The target is a helix-turn-helix domain protein from Thiocapsa, possibly one domain of a longer chain. Its sequence is rich in charged and polar residues, which poses a chemical problem: a binder must replace the water around every polar group it covers while finding enough nonpolar surface to grip. The binder here is a nanobody, with three variable loops (CDR1 to CDR3) on a framework. All structures are computed, and every effect on binding is a judgment drawn from a model of the interface, with nothing measured.

Target sequence: MNRELSRSEQIGQRLTSTRIRNGWSIEELALHTNGTISKSRISNFEAGLRRPDIEIAEILATTFGDVSAAWLLKLEKSPDSSAQRPKDEPTKIAGQGSVRGFL

Starting nanobody: EVQLQASGGGLVQAGGSLRLSCAASRSISSGTPMGWYRQAPGKQRELVASIKGAGNTVYPDSVKGRFAISRDNAENTVYLQMNSLKPEDTAVYYCNTVDDYFNKFWGQGTQVTVSS

Co-folded model of the target and the binder:
Amino acid sequence: MNRELSRSEQIGQRLTSTRIRNGWSIEELALHTNGTISKSRISNFEAGLRRPDIEIAEILATTFGDVSAAWLLKLEKSPDSSAQRPKDEPTKIAGQGSVRGFL
Amino acid sequence: EVQLQASGGGLVQAGGSLRLSCAASRSISSGTPMGWYRQAPGKQRELVASIKGAGNTVYPDSVKGRFAISRDNAENTVYLQMNSLKPEDTAVYYCNTVDDYFNKFWGQGTQVTVSS
């Protein structure tokens, strides 16, 4: 009975985990994008109902400052190590995740 | 482990100003986000200002242009300058941060009361 996450849901988990690591609500993340990405769009991305396109992922990565757009889109296994954050194992990802992924 | 203490609240007339301080018990990296929140009786806690890095600051529309967040890393302190205060700004104000292990920490609040 295990449910497998879709690619869009896995992207959403990465987004949720990164937002929570900054201590931000969805509304606060939207504010940090200067309103470029609305609260409802972020909610849909995190739920895996929609997938961010490349431009949205770039805006989010710039907003967070410590992950790459490619990582957010599941094109890389590790966050961008040239950002502020030290690398970890894949994704934070070490946590195979259940719940909200591991933080 | 990190402790945050918010201070600087008080009673002020509408149109007045207050400056809140939030001192941390230990050094917090400038890359670590810090925020100010407020909670009025019977309402949920809401963001009023957030700062990350060298000046990535954000505010909700309700306070934009009136409130300014800043940090002094040498003093392990974050500030909230509140200008043009209105009675609807009356609330307990809290500061928060995340630690190096990404645990969220809250300070004790400071009461701000704005009379008309």

Residues are numbered sequentially along each chain, without an antibody numbering scheme. All changes are to the nanobody.

## Design 1

T57I+V58A+Y101D alters two CDR2 positions and one in CDR3. The old residues have no assignable contacts, because the starting nanobody has no reliable pose.

The modelled interaction gets much stronger, and this becomes the best design so far. A58 rests against target L31 and H32, I57 grazes target H32 and N34, and D101 has no steady partner. A small alanine may let CDR2 approach the helix closely, though the three changes cannot be separated.

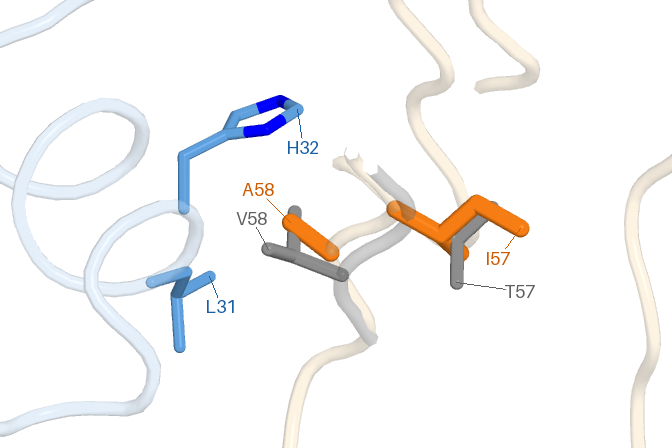
V58A and T57I beside target L31 and H32, with old side chains gray, new ones orange and target residues blue. Dashes in these pictures mark polar contacts in a single prediction; the text goes by what most predictions agree on, which may be fewer bonds.

## Design 2

In N56L+D99L+K104T, the CDR2 asparagine being replaced hydrogen-bonds to target H32 and the T63 backbone. In CDR3, K104 bonds to the backbone of target G23, while D99 has no lasting contact.

The calculation strongly disfavors the set and finds no dependable pose. Leucine cannot form side-chain hydrogen bonds and threonine lacks lysine's reach, so two polar anchors are probably lost together.

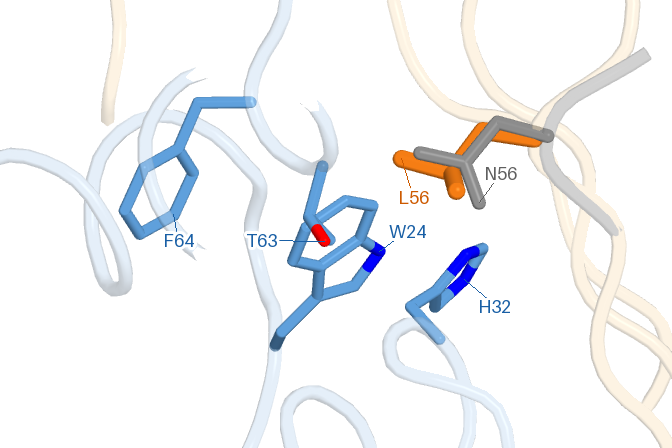
N56L overlaid near target W24, H32, T63 and F64.

## Design 3

S50A+N56S+A58G+D100N shortens three CDR2 side chains that lie against target H32, two of which, S50 and N56, also hydrogen-bond to it. D100 in CDR3 has no steady partner.

These changes are predicted to weaken binding greatly, leaving the placement uncertain. Losing the S50 hydroxyl and the A58 methyl could undermine the fit around the histidine, but no single change is isolated.

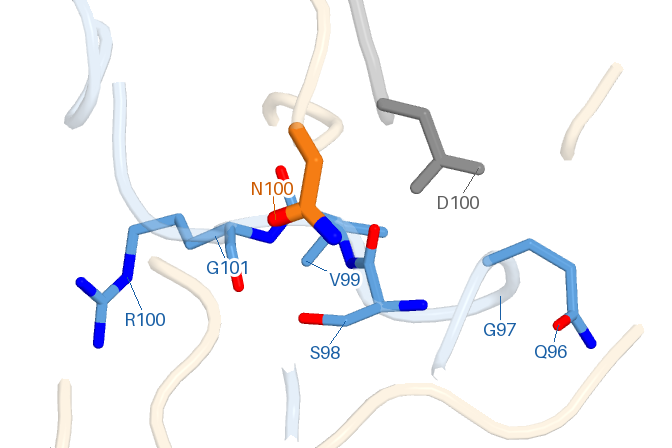
D100N overlaid near target residues Q96 to G101.

## Design 4

S30R+G31D+V98I+K104L combines two uninvolved CDR1 positions with two in CDR3. V98 brushes target R21, N22 and G23, and K104 holds the G23 backbone.

The modelled interaction gets weaker and the pose shifts. R30 and D31 find no partners, I98 only skims target I20 through G23, and L104 keeps just a faint touch on G23. The missing lysine hydrogen bond is a plausible cost.

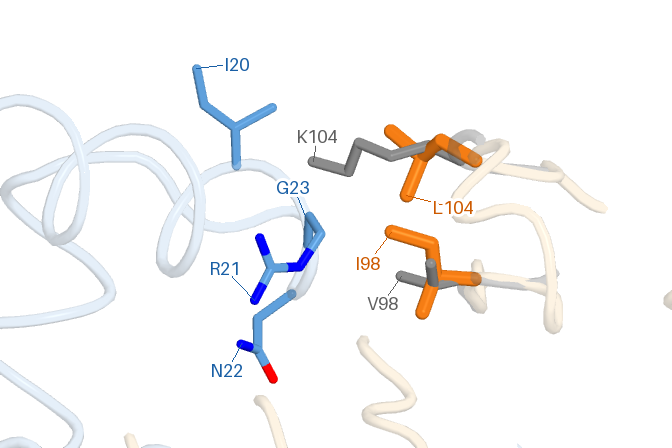
V98I and K104L overlaid beside target I20, R21, N22 and G23.

## Design 5

P33N+S50Y+I57S+K104Y touches all three loops. P33 sits against target N22 and W24, S50 bonds to target H32, I57 grazes H32 and N34, and K104 bonds to the target G23 backbone.

The combination is predicted to be very harmful, and no clear binding mode survives. Tyrosine keeps a hydroxyl at position 50 but carries it on a large ring, which may crowd the histidine. The other changes could contribute as well.

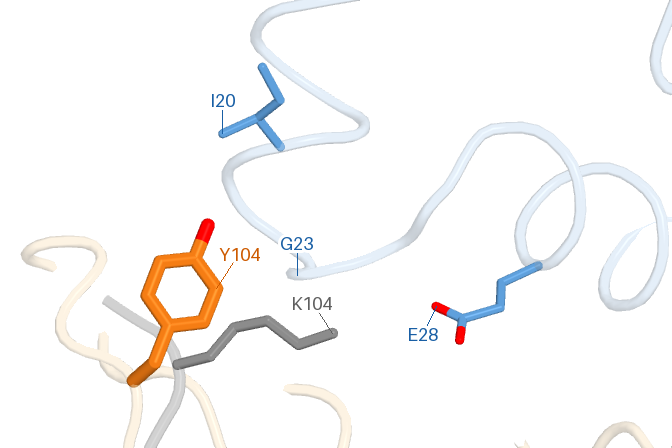
K104Y overlaid near target I20, G23 and E28.

## Design 6

P33N+K52Y+Y59I again replaces the proline against target N22 and W24. K52 in CDR2 lies along those same residues, hydrogen-bonds to N22 and the F64 backbone, and forms a salt bridge with target D66. Y59 only brushes target L31.

Predicted binding diminishes sharply, with no trustworthy pose. Tyrosine cannot supply the charge that pairs with D66, a likely loss, although P33N is shared with design 5 and may also matter.

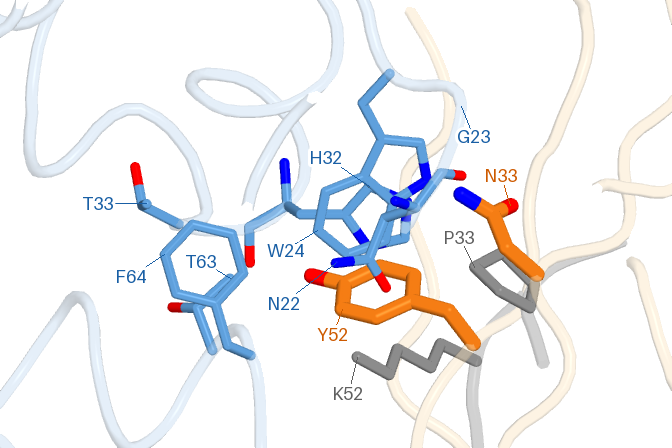
K52Y and P33N overlaid near target N22, W24, H32 and F64.

## Design 7

G53T+N56S+D100S changes two residues without steady contacts, G53 and D100, and the asparagine that bridges target H32 and the T63 backbone.

This set is favored by the calculation and becomes the best design so far. In a shifted pose, S56 keeps both links, adds a bond from its own backbone to H32 and nestles against T63. T53 grazes target I93, and S100 remains free. Binder I51 and A54 now meet I93 and I57 meets target G95, while framework L47 leaves target E28. The shorter serine may let CDR2 settle closer. N56S also appears in design 3, so its companions probably explain that result.

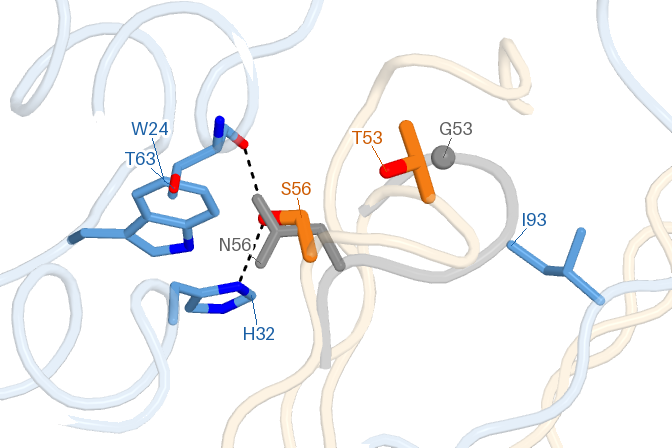
N56S and G53T overlaid beside target W24, H32, T63 and I93.

## Design 8

P33I+S56F+V98D+F102P replaces the serine linking target H32 and T63. P33 contacts target N22 and W24, V98 contacts N22, and F102 in CDR3 leans on target R21.

The modelled interaction gets far weaker and loses its defined pose. Phenylalanine puts a bulky nonpolar ring where a hydroxyl fits, and aspartate may bury a charge near N22. Either could be responsible, as could moving proline between loops.

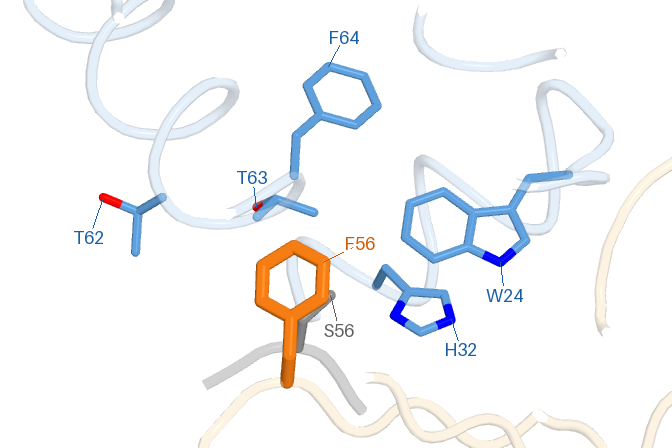
S56F overlaid near target W24, H32, T62, T63 and F64.

## Design 9

G55S+S56N+V98L restores asparagine at the target H32 and T63 site, lengthens the valine against target N22, and adds a side chain at the uninvolved G55.

The changes are predicted to weaken binding. S55 finds no partner, and L98 contacts target N22 and G23. N56 still bonds to H32 and the T63 backbone but lacks serine's extra backbone bond and close packing. As the pose moves, binder I51 and A54 leave target I93, and K52 stops packing against N22. This partial reversal of design 7 supports serine at 56 without proving the case.

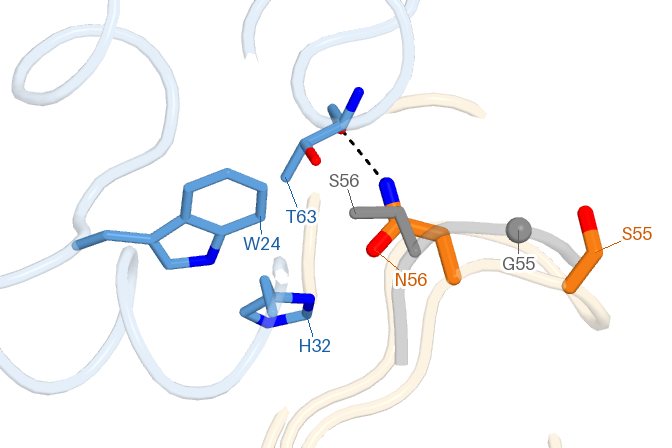
S56N and G55S beside target W24, H32 and T63.

## Design 10

S50I+F102W+K104V enlarges the ring on target R21 and replaces two polar residues. S50 bonds to target H32, and K104 now both bonds to the target G23 backbone and pairs with E28.

The calculation disfavors this heavily and cannot place the nanobody reliably. Neither isoleucine nor valine can make those polar links, which likely outweighs any extra surface from tryptophan.

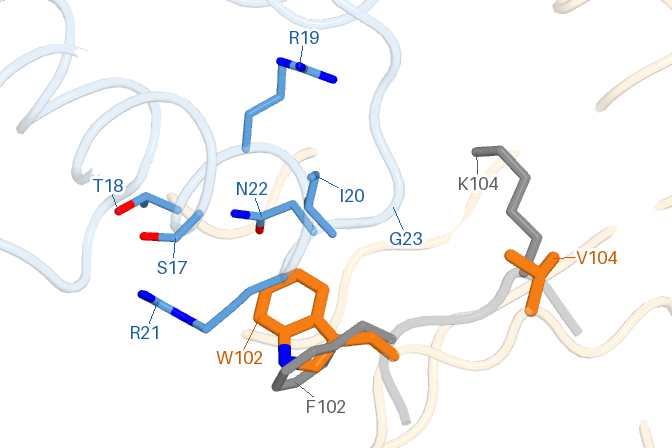
F102W and K104V overlaid near target residues S17 to G23.

## Design 11

P33A+I51L+S56K+Y59R alters the proline on target N22 and W24, the isoleucine on target I93, the serine between target H32 and T63, and a tyrosine skimming target L31 and G95.

Binding is predicted to weaken markedly, and the pose becomes unresolved. Lysine may be too long for the space that serine and asparagine can occupy, though the other three changes cloud that reading.

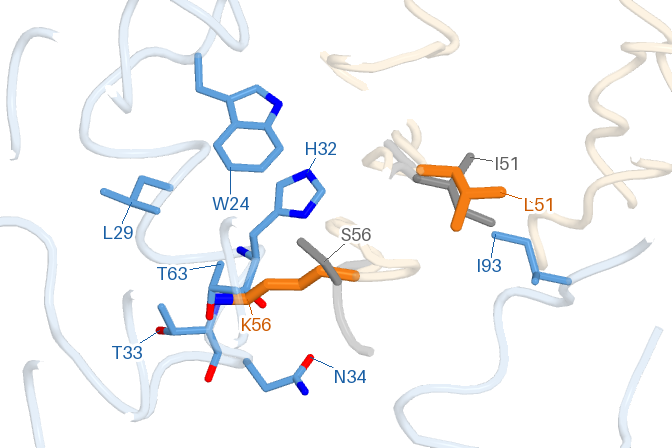
S56K and I51L overlaid near target W24, H32, T63 and I93.

## Design 12

S29G+G55L+V98T+F102S changes S29 and G55, neither in steady contact, along with V98 on target N22 and F102 on target R21.

The set is predicted to boost binding and is carried forward as the best design so far. L55 reaches target T62, T98 lies against N22 and G23, and S102 hydrogen-bonds to the backbone of target I20. G29 makes no contact, and binder K104 loses its salt bridge to E28. Small polar residues plausibly suit the exposed backbone at this helix end, while leucine adds packing elsewhere. The credit is shared.

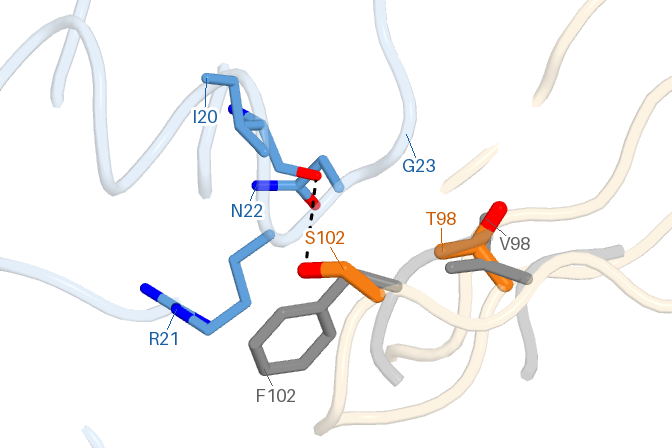
V98T and F102S beside target I20, R21, N22 and G23.

## Design 13

P33Q+T53H+S102W enlarges three residues: P33 against target N22, T53 against target E89, and S102, which bonds to the target I20 backbone.

The modelled interaction gets weaker. Q33 contacts target W24, H53 bonds to the backbones of target T62 and T63, and W102 leans on target R21. Binder K52 no longer packs against F64. The new contacts apparently do not repay the ones they displace.

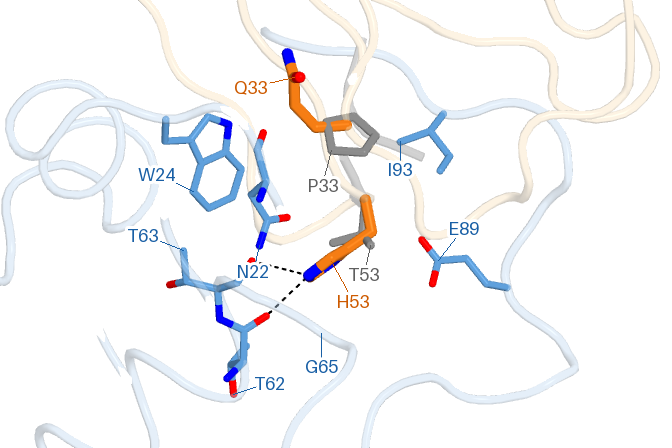
T53H and P33Q near target N22, W24, T62, T63 and E89.

## Design 14

S50Q+S56H+Y59S replaces both serines that hydrogen-bond to target H32, plus the tyrosine that now lies on target G95 and bonds to its backbone.

This is predicted to be severely harmful, with no convincing pose. Glutamine and histidine can both hydrogen-bond, so polarity alone seems insufficient here and size may matter. Shortening Y59 probably forfeits the G95 contact too.

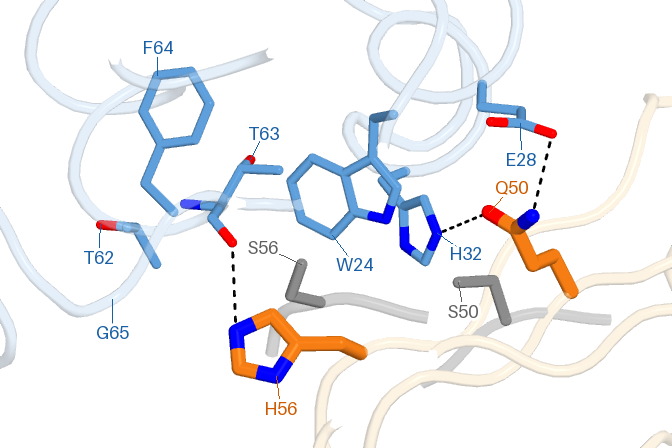
S56H and S50Q near target W24, E28, H32 and T63.

## Design 15

S30E+T53G+S102F reverses two earlier changes and adds a charge in CDR1. S30 grazes target E89, T53 rests on it, and S102 bonds to the target I20 backbone.

The calculation strongly disfavors the result. E30 and G53 have no steady contacts, and F102 lies against target I20 and R21 without the hydrogen bond. The pose shifts: binder S50 gains a bond to target W24, but L55 leaves T62, and S56 loses its backbone bond to H32 and its packing on T63. T53 may help position CDR2, and E30 might repel E89.

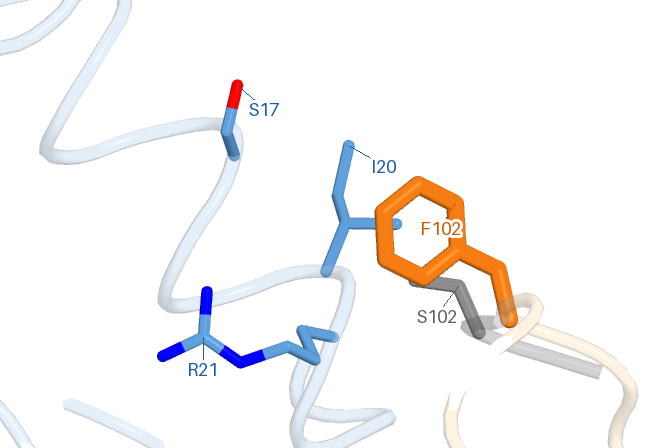
S102F overlaid beside target S17, I20 and R21.

## Design 16

S30G+P33E+L55Y+S102M changes residues that touch target E89 (lightly), N22, T62 and the I20 backbone, respectively.

Predicted binding falls steeply, and no pose is credible. Methionine cannot reproduce the serine hydroxyl's bond, and glutamate removes proline's rigidity while adding charge. The contacts do not reveal which change dominates.

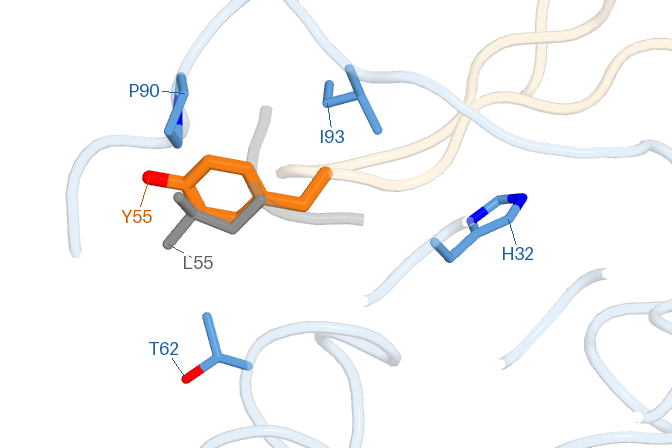
L55Y near target H32, T62, P90 and I93.

## Design 17

S50A+K52R+A54L stays within CDR2. S50 bonds to target H32, and A54 touches target I93 and bonds through its backbone to E89. K52 contacts target N22, W24, F64 and D66, despite lying near the like-charged R21.

The modelled interaction gets much weaker, without a settled pose. Arginine keeps the charge, but its broad tip may not fit where lysine does. Leucine could crowd I93, and S50A again removes a hydroxyl from H32.

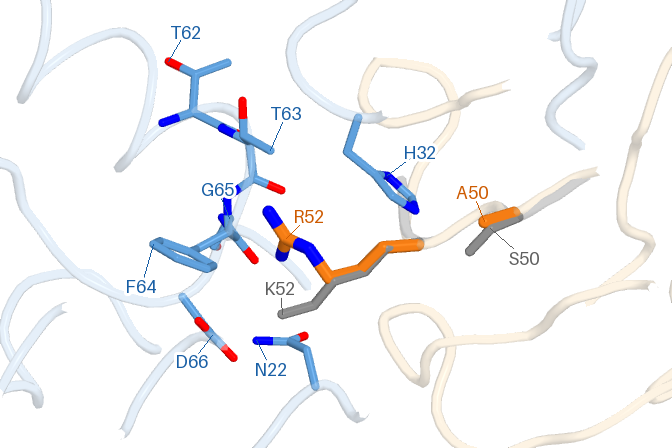
K52R and S50A overlaid near target N22, H32, F64 and D66.

## What the target wants

The best overall is design 12, with a confidently modelled interface and far stronger predicted binding than the start. It carries S29G+G53T+G55L+N56S+T57I+V58A+V98T+D100S+Y101D+F102S.

Final nanobody: EVQLQASGGGLVQAGGSLRLSCAASRSIGSGTPMGWYRQAPGKQRELVASIKTALSIAYPDSVKGRFAISRDNAENTVYLQMNSLKPEDTAVYYCNTTDSDSNKFWGQGTQVTVSS

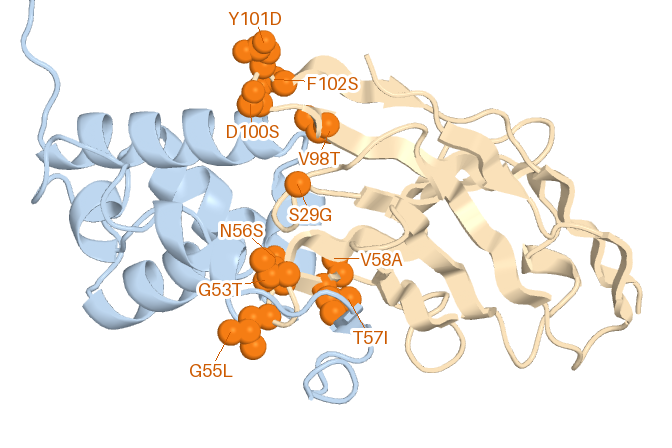
The final complex, with the target pale blue, the nanobody pale orange and side chains that differ from the start as orange spheres.

The predictions favor an interface centered on CDR2. Target H32 is best met by serines at 50 and 56, with alanine at 58. Lysine at 52 reaches between target N22, W24 and F64 to pair with D66, and proline at 33 covers N22. Modest side chains at I51, T53, A54, L55 and I57 pack against target T62, E89, I93 and G95, while Y59 bonds to the G95 backbone.

In CDR3, the favored residues are small and polar at 98 and 102, with lysine at 104, facing target I20 to G23. The unchanged framework also contributes: Y37 and L47 meet target E28, R71 and N73 pair backbone to backbone with target I93 and T91, and D72 forms a salt bridge with target K92.

The predictions argue against bulk at 50 or 56, against trading a hydrogen-bonding side chain for a nonpolar one, and against replacing P33, K52 or K104. Because every design combines several changes, these preferences rest on recurring patterns, and none is established for one residue alone.